# Nanobody side chains against the antitoxin RelB

The target was the addiction module antitoxin RelB from the Parcubacteria group.

Target sequence: MEKCKITYHPKVFKIDIPRLKYLAKKILPIIYKKLSFYPETYGLPLRSPLKGYWKLRIGDYRIIYKIVDNEIRIQVIGHRREVYEIVKRRLGLI

Starting nanobody, numbered sequentially along the chain: QVQLQESGGGLVQPGGSLRLSCTASESLSNILSMGWYRQISGKERELVARIILVVNQLDYSDSVKGRFTITRDNTKNTVYLQMNSLKRGDTAVYYCNAWYYRRGGLYEIWGQGTQVTVSS

Here is the predicted structure of the unmutated complex.
Amino acid sequence: MEKCKITYHPKVFKIDIPRLKYLAKKILPIIYKKLSFYPETYGLPLRSPLKGYWKLRIGDYRIIYKIVDNEIRIQVIGHRREVYEIVKRRLGLI
Amino acid sequence: QVQLQESGGGLVQPGGSLRLSCTASESLSNILSMGWYRQISGKERELVARIILVVNQLDYSDSVKGRFTITRDNTKNTVYLQMNSLKRGDTAVYYCNAWYYRRGGLYEIWGQGTQVTVSS
């Protein structure tokens, strides 16, 4: 089992993580623990229009990512009520 | 307020090396991430390297992988960017960047920038 590299869409670092404020200290380690080795175990695949993307649940938050070889590309981190609209806009689907 | 003190820029020949330093005015335990962006003349500011301190992950842009190394010294509240095998295309203003925690918030701060010039 190979360790996956985690990368971030620029807006994740610029917008999403700052919006988490202090909670970033709790959420980021969980993302790394679960997705570095087990991205398909802890995540759930998404359907159209986000087919090919995955989600990880951490409490009321969702992490939307894509798996490309051994790279986990984080697209959005956000609250469950808004995350799907954010990812659709960020990816140009709406 | 957290402050960033940069040093280490200058003029160097192609193939040469420089080491940039960035010292935070507070403990790195209060900092989520710290690193460098650069602005090449006529282009937008781009990530060069950073440490996401809370998970100890190093991020490098593809253009510097294998040539640049970011490290930290917690006792000096400092991160270093070792730049080896420098190319003329690395000429830019390098800005130290950090995100720090304060009273439940997360805030971004930038250094003033350090010129790096690679020329014969």

All structures and binding changes here were computed, and none was checked by experiment.

## Q57W + Y101K + G104Y

The binder's Gln57 (CDR2) hydrogen-bonded to target Tyr32 and the Ile6 backbone. In CDR3, Tyr101 lay against target Tyr22 and Lys25, while Gly104 grazed Lys21 and Tyr22. Predicted binding was greatly diminished. No reliable complex emerged, and the three changes could not be judged separately.

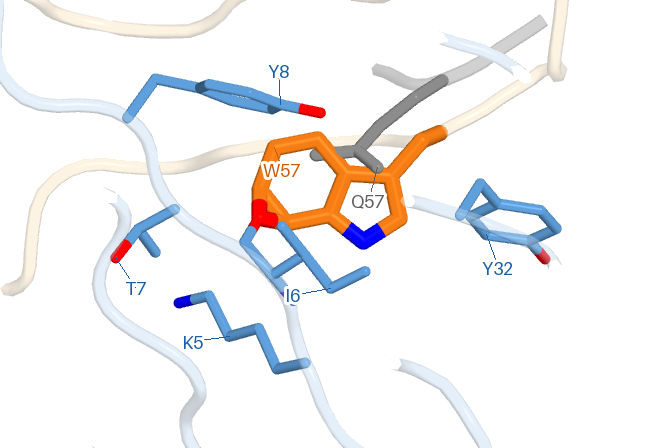
Q57W near target Ile6, Tyr8 and Tyr32, with the old side chain gray, the new one orange and target residues blue. These views use one predicted model apiece and draw its polar contacts as dashes; the text counts only contacts that most of the models share.

## V54F

Val54 in CDR2 rested on target Leu28. With V54F introduced into the parent, modelled binding weakened. The ring met target Lys25 instead, and binder Leu32 lost target Phe13 and Ile17. Phenylalanine was probably too bulky for valine's place.

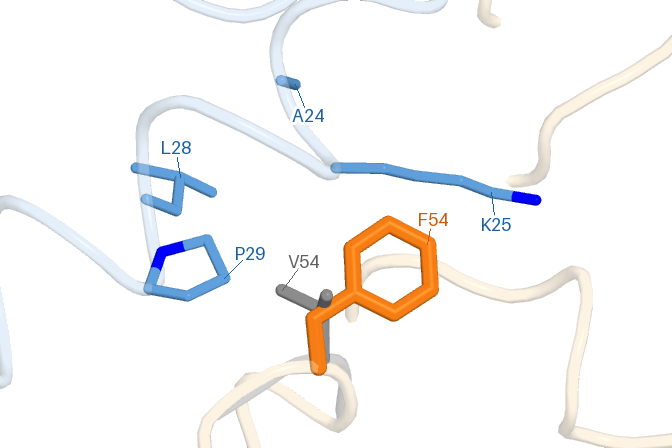
V54F beside target Lys25 and Leu28.

## Y101F + G105P + L106D

In CDR3, Tyr101 touched target Tyr22 and Lys25, Gly105 brushed Lys21, and Leu106 covered Ile17 and Lys21. This candidate showed a large loss of predicted affinity. It had no dependable pose. A carboxylate against Ile17 or a proline constraining the loop could each have been costly.

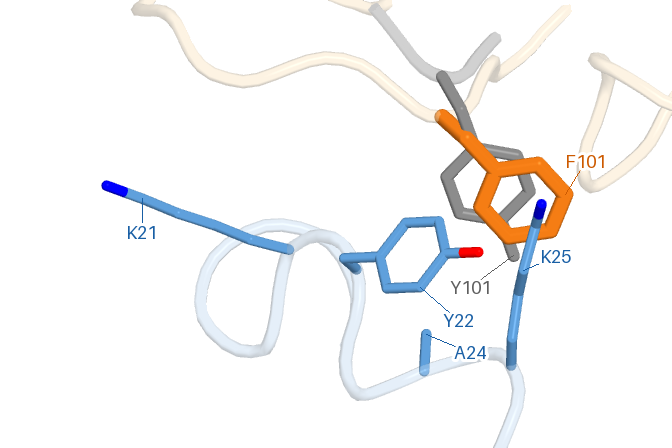
Y101F laid onto the parent's pose, near target Tyr22 and Lys25.

## V55M

Val55 in CDR2 contacted target Leu28, Pro29 and Tyr32. The binder bearing V55M was predicted to stick about as well as the parent, which was retained. Methionine kept all three partners while neighboring contacts shifted, suggesting that this patch could accommodate a longer nonpolar chain.

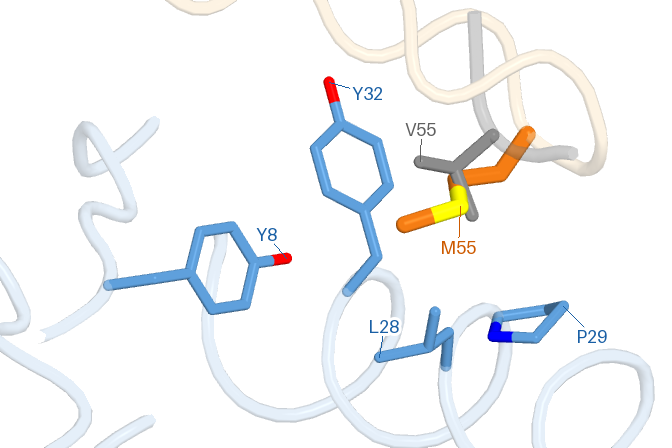
V55M with target Leu28, Pro29 and Tyr32.

## I52P

Ile52 in CDR2 sat against the rings of target Tyr8 and Phe13. With proline there, the computed hold loosened sharply. The binder could not be placed reliably. Proline has less reach and no backbone NH, so both packing and loop shape may have suffered.

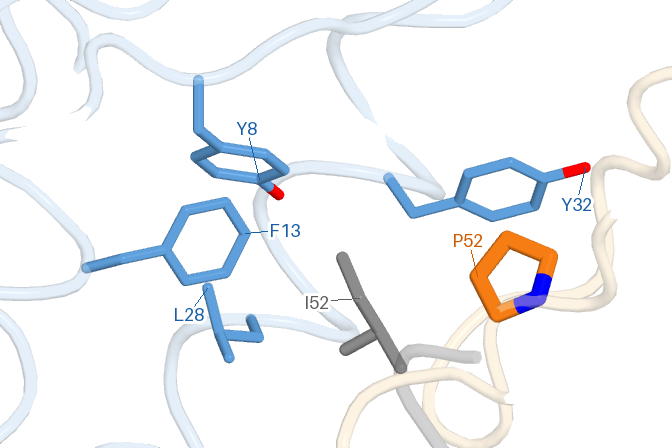
I52P near target Tyr8 and Phe13.

## L106V

The binder's Leu106 lay on target Ile17 and Lys21. Predicted binding was diminished in this mutant. Valine reached both residues, but binder Leu32, Ser33 and Val55 lost contacts. The shorter, β-branched side chain may have changed how the nanobody settled.

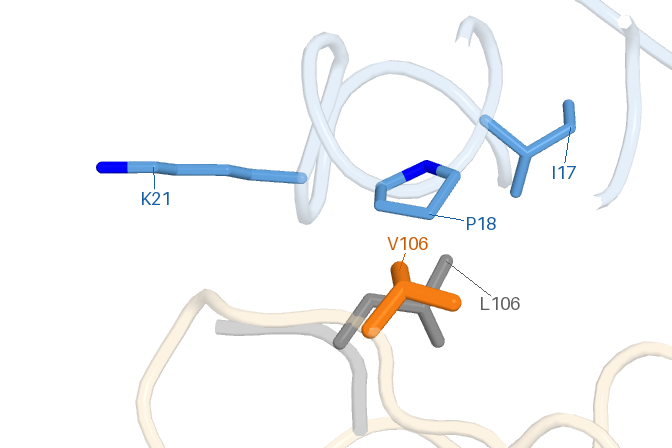
L106V beside target Ile17 and Lys21.

## L32Q

Leu32 in CDR1 touched target Phe13 and Ile17. Putting glutamine into the parent weakened modelled binding. No trustworthy pose resulted; a polar amide was probably a poor partner for two hydrophobic side chains.

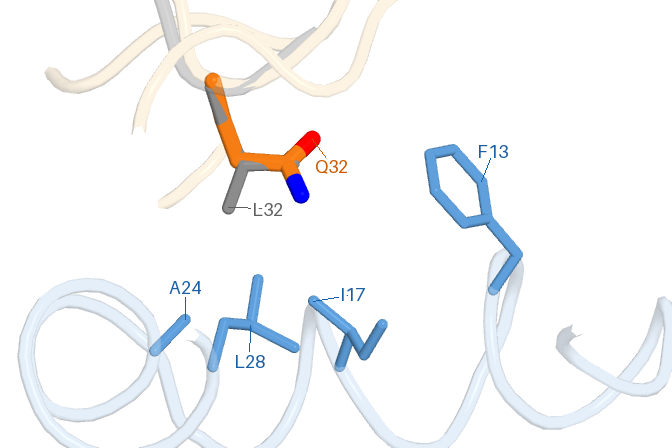
L32Q near target Phe13 and Ile17.

## V54I + G104K + G105D

The binder's Val54 contacted target Leu28. Gly104 and Gly105 only skimmed target Lys21, with Gly104 also brushing Tyr22. Predicted affinity rose, and this candidate became the parent.

Ile54 reached target Pro29 as well as Leu28, Lys104 lay against Tyr22, and Asp105 formed a salt bridge with Lys21. Binder Tyr101 gained a hydrogen bond to the Lys21 backbone, although CDR1 let go of Phe13 and Ile17. Extra packing and charge pairing plausibly helped, but no single change could take the credit.

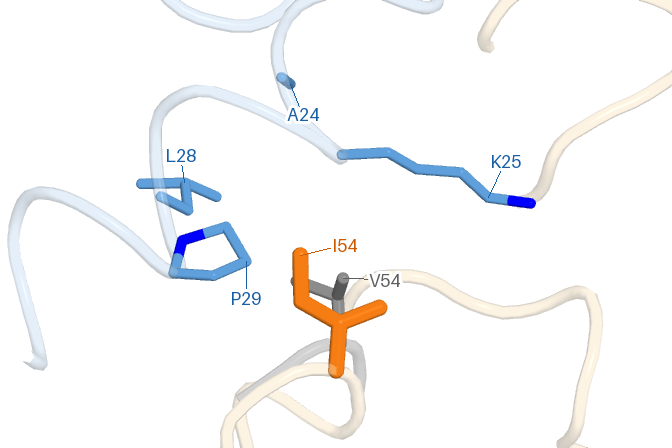
V54I with target Leu28 and Pro29.

## L106E

In this parent, Leu106 rested on target Ile17. The glutamate candidate was predicted to stick far worse. It gave no credible complex, probably because a charge against isoleucine would shed water without gaining a partner.

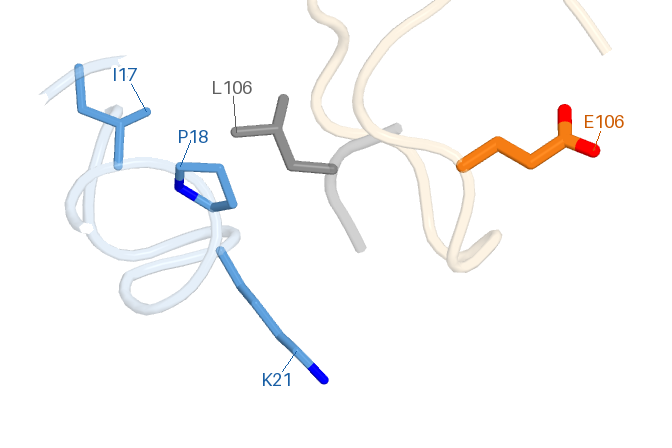
L106E laid onto the parent's pose, near target Ile17 and Lys21.

## L32I + D105Y + L106I

Binder Leu32 now touched target Leu28, Asp105 paired with Lys21, and Leu106 covered Ile17. With these changes, the modelled hold loosened greatly. Ile32 made only glancing contact, Tyr105 leaned on Lys21 without a salt bridge, and Ile106 touched Ile17 and Lys21. Tyr101 also lost its hydrogen bond. Weaker polar anchoring may have contributed, though no change was isolated.

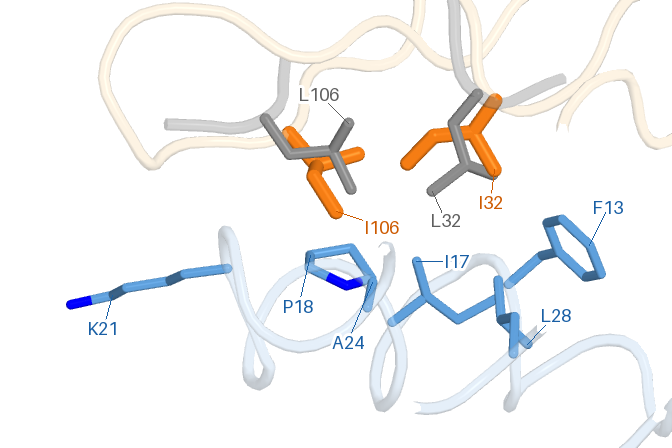
L106I and L32I among target Ile17, Lys21 and Leu28.

## L58Y

Leu58 in CDR2 had no consistent contact with the target. Predicted binding was enhanced, and L58Y was carried forward. Tyr58 hydrogen-bonded to target Lys5 through its own backbone, CDR1 regained Phe13, and binder Lys65 no longer sat near the like-charged Lys5. The ring had no evident target partner, so the benefit was probably indirect.

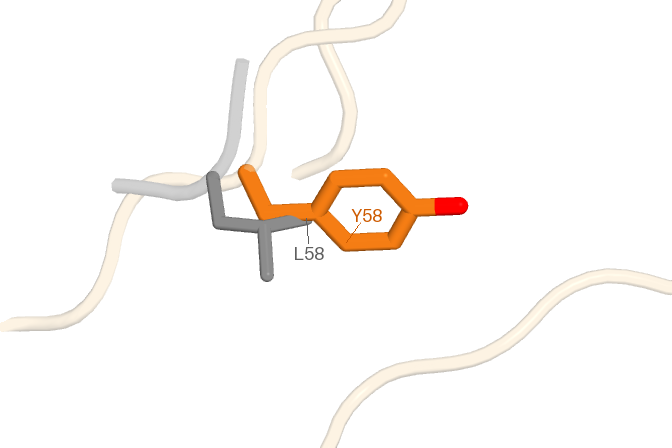
L58Y, with no target residue close enough to be drawn.

## Y101F

The binder's Tyr101 hydrogen-bonded to the target's Lys21 backbone and lay along Lys25. Introducing phenylalanine left computed binding essentially unchanged, so the parent kept tyrosine. Phe101 contacted target Tyr22, Ala24 and Lys25, suggesting that ring packing could make up for the missing hydroxyl.

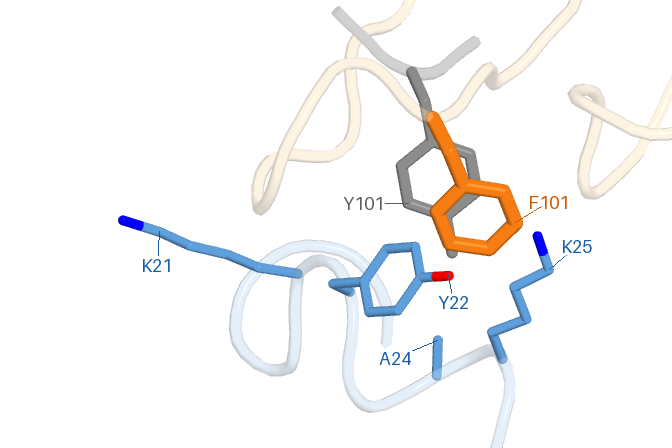
Y101F among target Lys21, Tyr22, Ala24 and Lys25.

## R50Q + D105E + E108L

Arg50 in CDR2 lay against target Phe13, Asp105 paired with Lys21, and Glu108 in CDR3 had no lasting contact in this parent. Predicted affinity fell steeply. Glu105 kept the salt bridge and Leu108 remained unengaged, but Gln50 hardly reached Phe13. Binder Tyr58 and Asp59 also lost their bonds to target Lys5. That made position 50 a suspect, without proving it responsible.

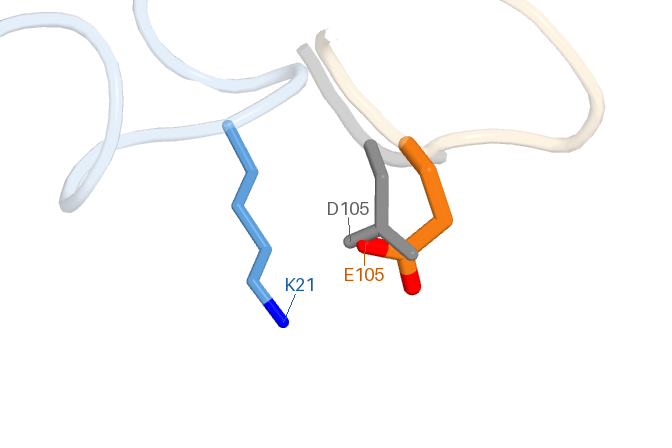
D105E beside target Lys21.

## I52M

The binder's Ile52 touched target Tyr8 and Phe13. With methionine, the nanobody was expected to stick far worse than the parent. Met52 still touched both rings, and Leu32's loss of Phe13 hardly explained so large a drop. Given the proline result too, isoleucine's particular branched shape may have mattered.

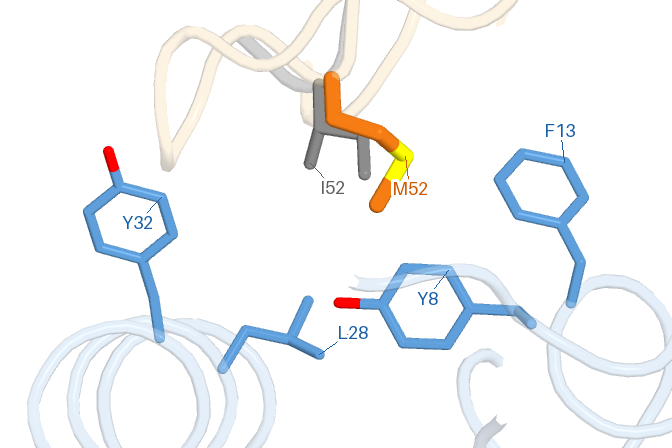
I52M with target Tyr8 and Phe13.

## R50T + I52F + V55I

Within CDR2, Arg50 contacted target Phe13, Ile52 contacted Tyr8 and Phe13, and Val55 contacted Leu28, Pro29 and Tyr32. The predicted hold became much looser. No convincing pose was found. Replacing Ile52 had already been costly alone, though the other changes could have contributed.

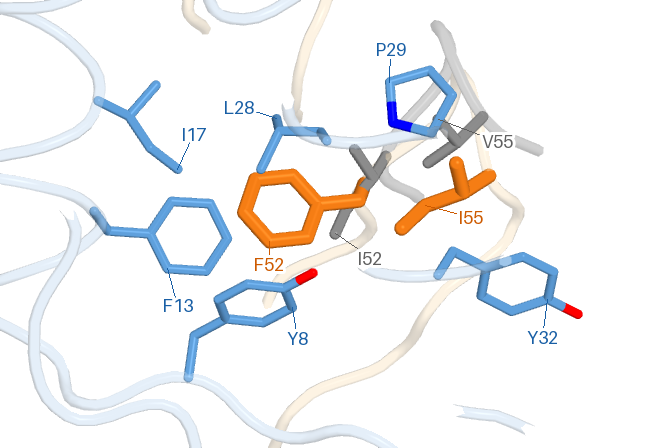
V55I and I52F near target Tyr8, Phe13, Leu28 and Tyr32.

## L106K

The binder's Leu106 covered target Ile17. Modelled binding was greatly diminished with lysine. As with glutamate, no reliable complex formed, suggesting that this hydrophobic spot tolerated neither charge.

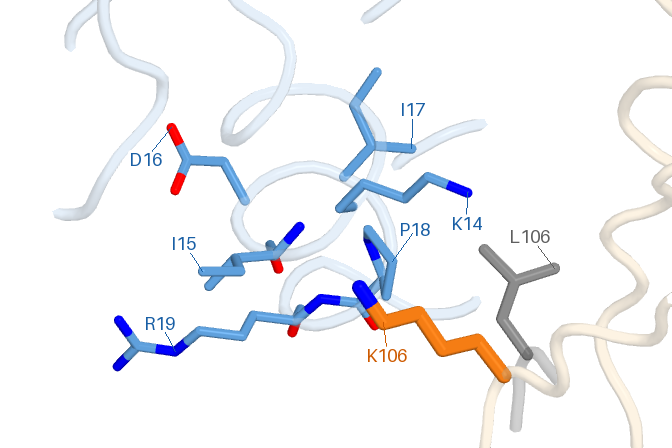
L106K laid onto the parent's pose, near target Ile17, Pro18 and Arg19.

## Y101K

The binder's Tyr101 bonded to the target's Lys21 backbone and rested on Lys25. Introducing lysine alone severely weakened predicted binding. The pose became uncertain. Unlike phenylalanine, lysine offered no ring and would have put a positive charge near two target lysines. This change might have sufficed to explain the first candidate's result.

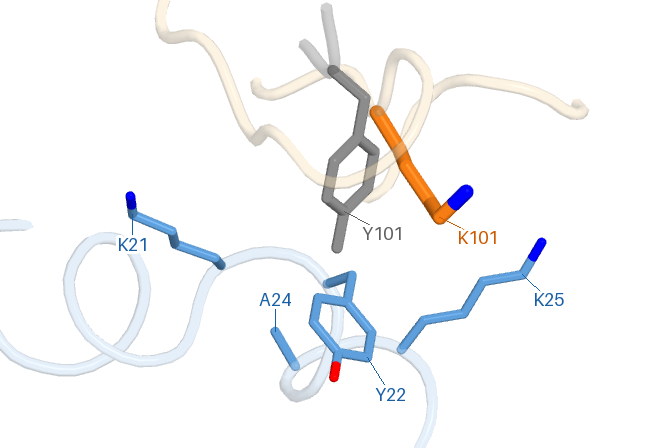
Y101K near target Lys21, Tyr22 and Lys25.

## R50K

The binder's Arg50 lay against target Phe13. The lysine candidate showed a loss of predicted affinity. Lys50 still touched Phe13, but Tyr58 and Asp59 lost their bonds to target Lys5, as in the candidate carrying R50Q. Charge alone seemed insufficient; arginine's flat guanidinium may have suited the ring better or helped position CDR2.

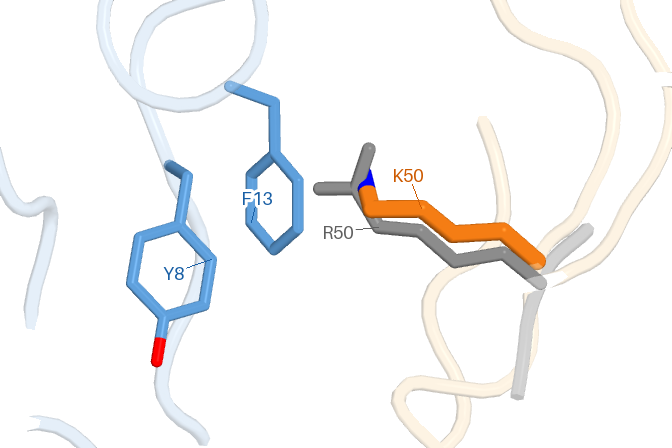
R50K near target Tyr8 and Phe13.

## W99Y

Trp99 in CDR3 rested on target Pro18. The binder bearing W99Y was predicted to stick better than the parent, and the change was kept. Tyr99 preserved that contact and added a hydrogen bond to the target's Phe13 backbone. This may have outweighed the loss of CDR1's contacts with Phe13 and Asp59's salt bridge to Lys5.

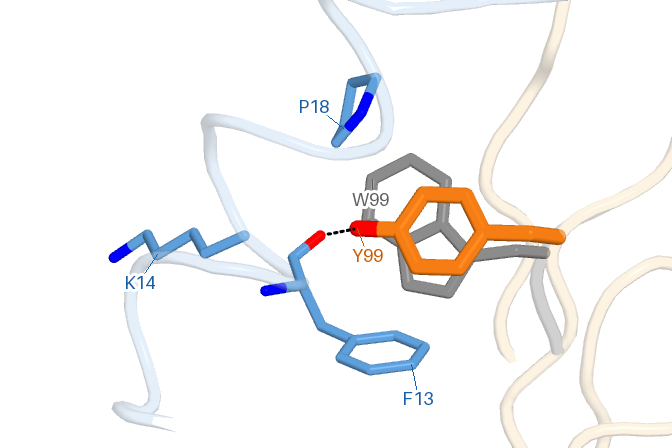
W99Y with target Phe13, Lys14 and Pro18.

## The resulting design and what RelB favors

The best design carried V54I + L58Y + W99Y + G104K + G105D. It had a confidently modelled interface and far better predicted binding than the starting nanobody.

Final sequence: QVQLQESGGGLVQPGGSLRLSCTASESLSNILSMGWYRQISGKERELVARIILIVNQYDYSDSVKGRFTITRDNTKNTVYLQMNSLKRGDTAVYYCNAYYYRRKDLYEIWGQGTQVTVSS

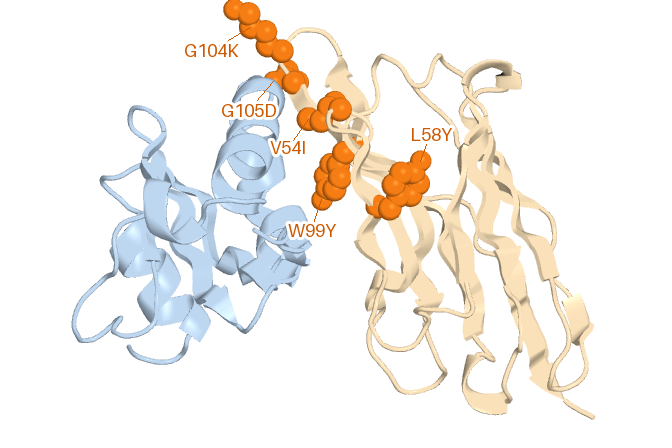
The final complex, with the target pale blue, the binder pale orange and side chains differing from the start as orange spheres.

The predictions favored closely fitting contacts along the target's helical surface. In CDR2, that meant Arg50 on target Phe13, Ile52 against Tyr8 and Phe13, and aliphatic residues at 54 and 55 around Leu28. Position 55 accepted valine or methionine. Tyr58 helped, apparently indirectly, and CDR1 preferred leucine at 32, near target Ile17 and Leu28.

In CDR3, the models favored tyrosine at 99, reaching target Pro18 and the Phe13 backbone, an aromatic ring at 101 beside Tyr22 and Lys25, and leucine at 106 over Ile17. Lys104 on target Tyr22 and Asp105 paired with Lys21 were supported only together with Ile54.

The predictions argued against either charge at 106, lysine at 101, glutamine at 32 and phenylalanine at 54. Even the conservative R50K, I52M and L106V lowered computed affinity while still touching the same target residues.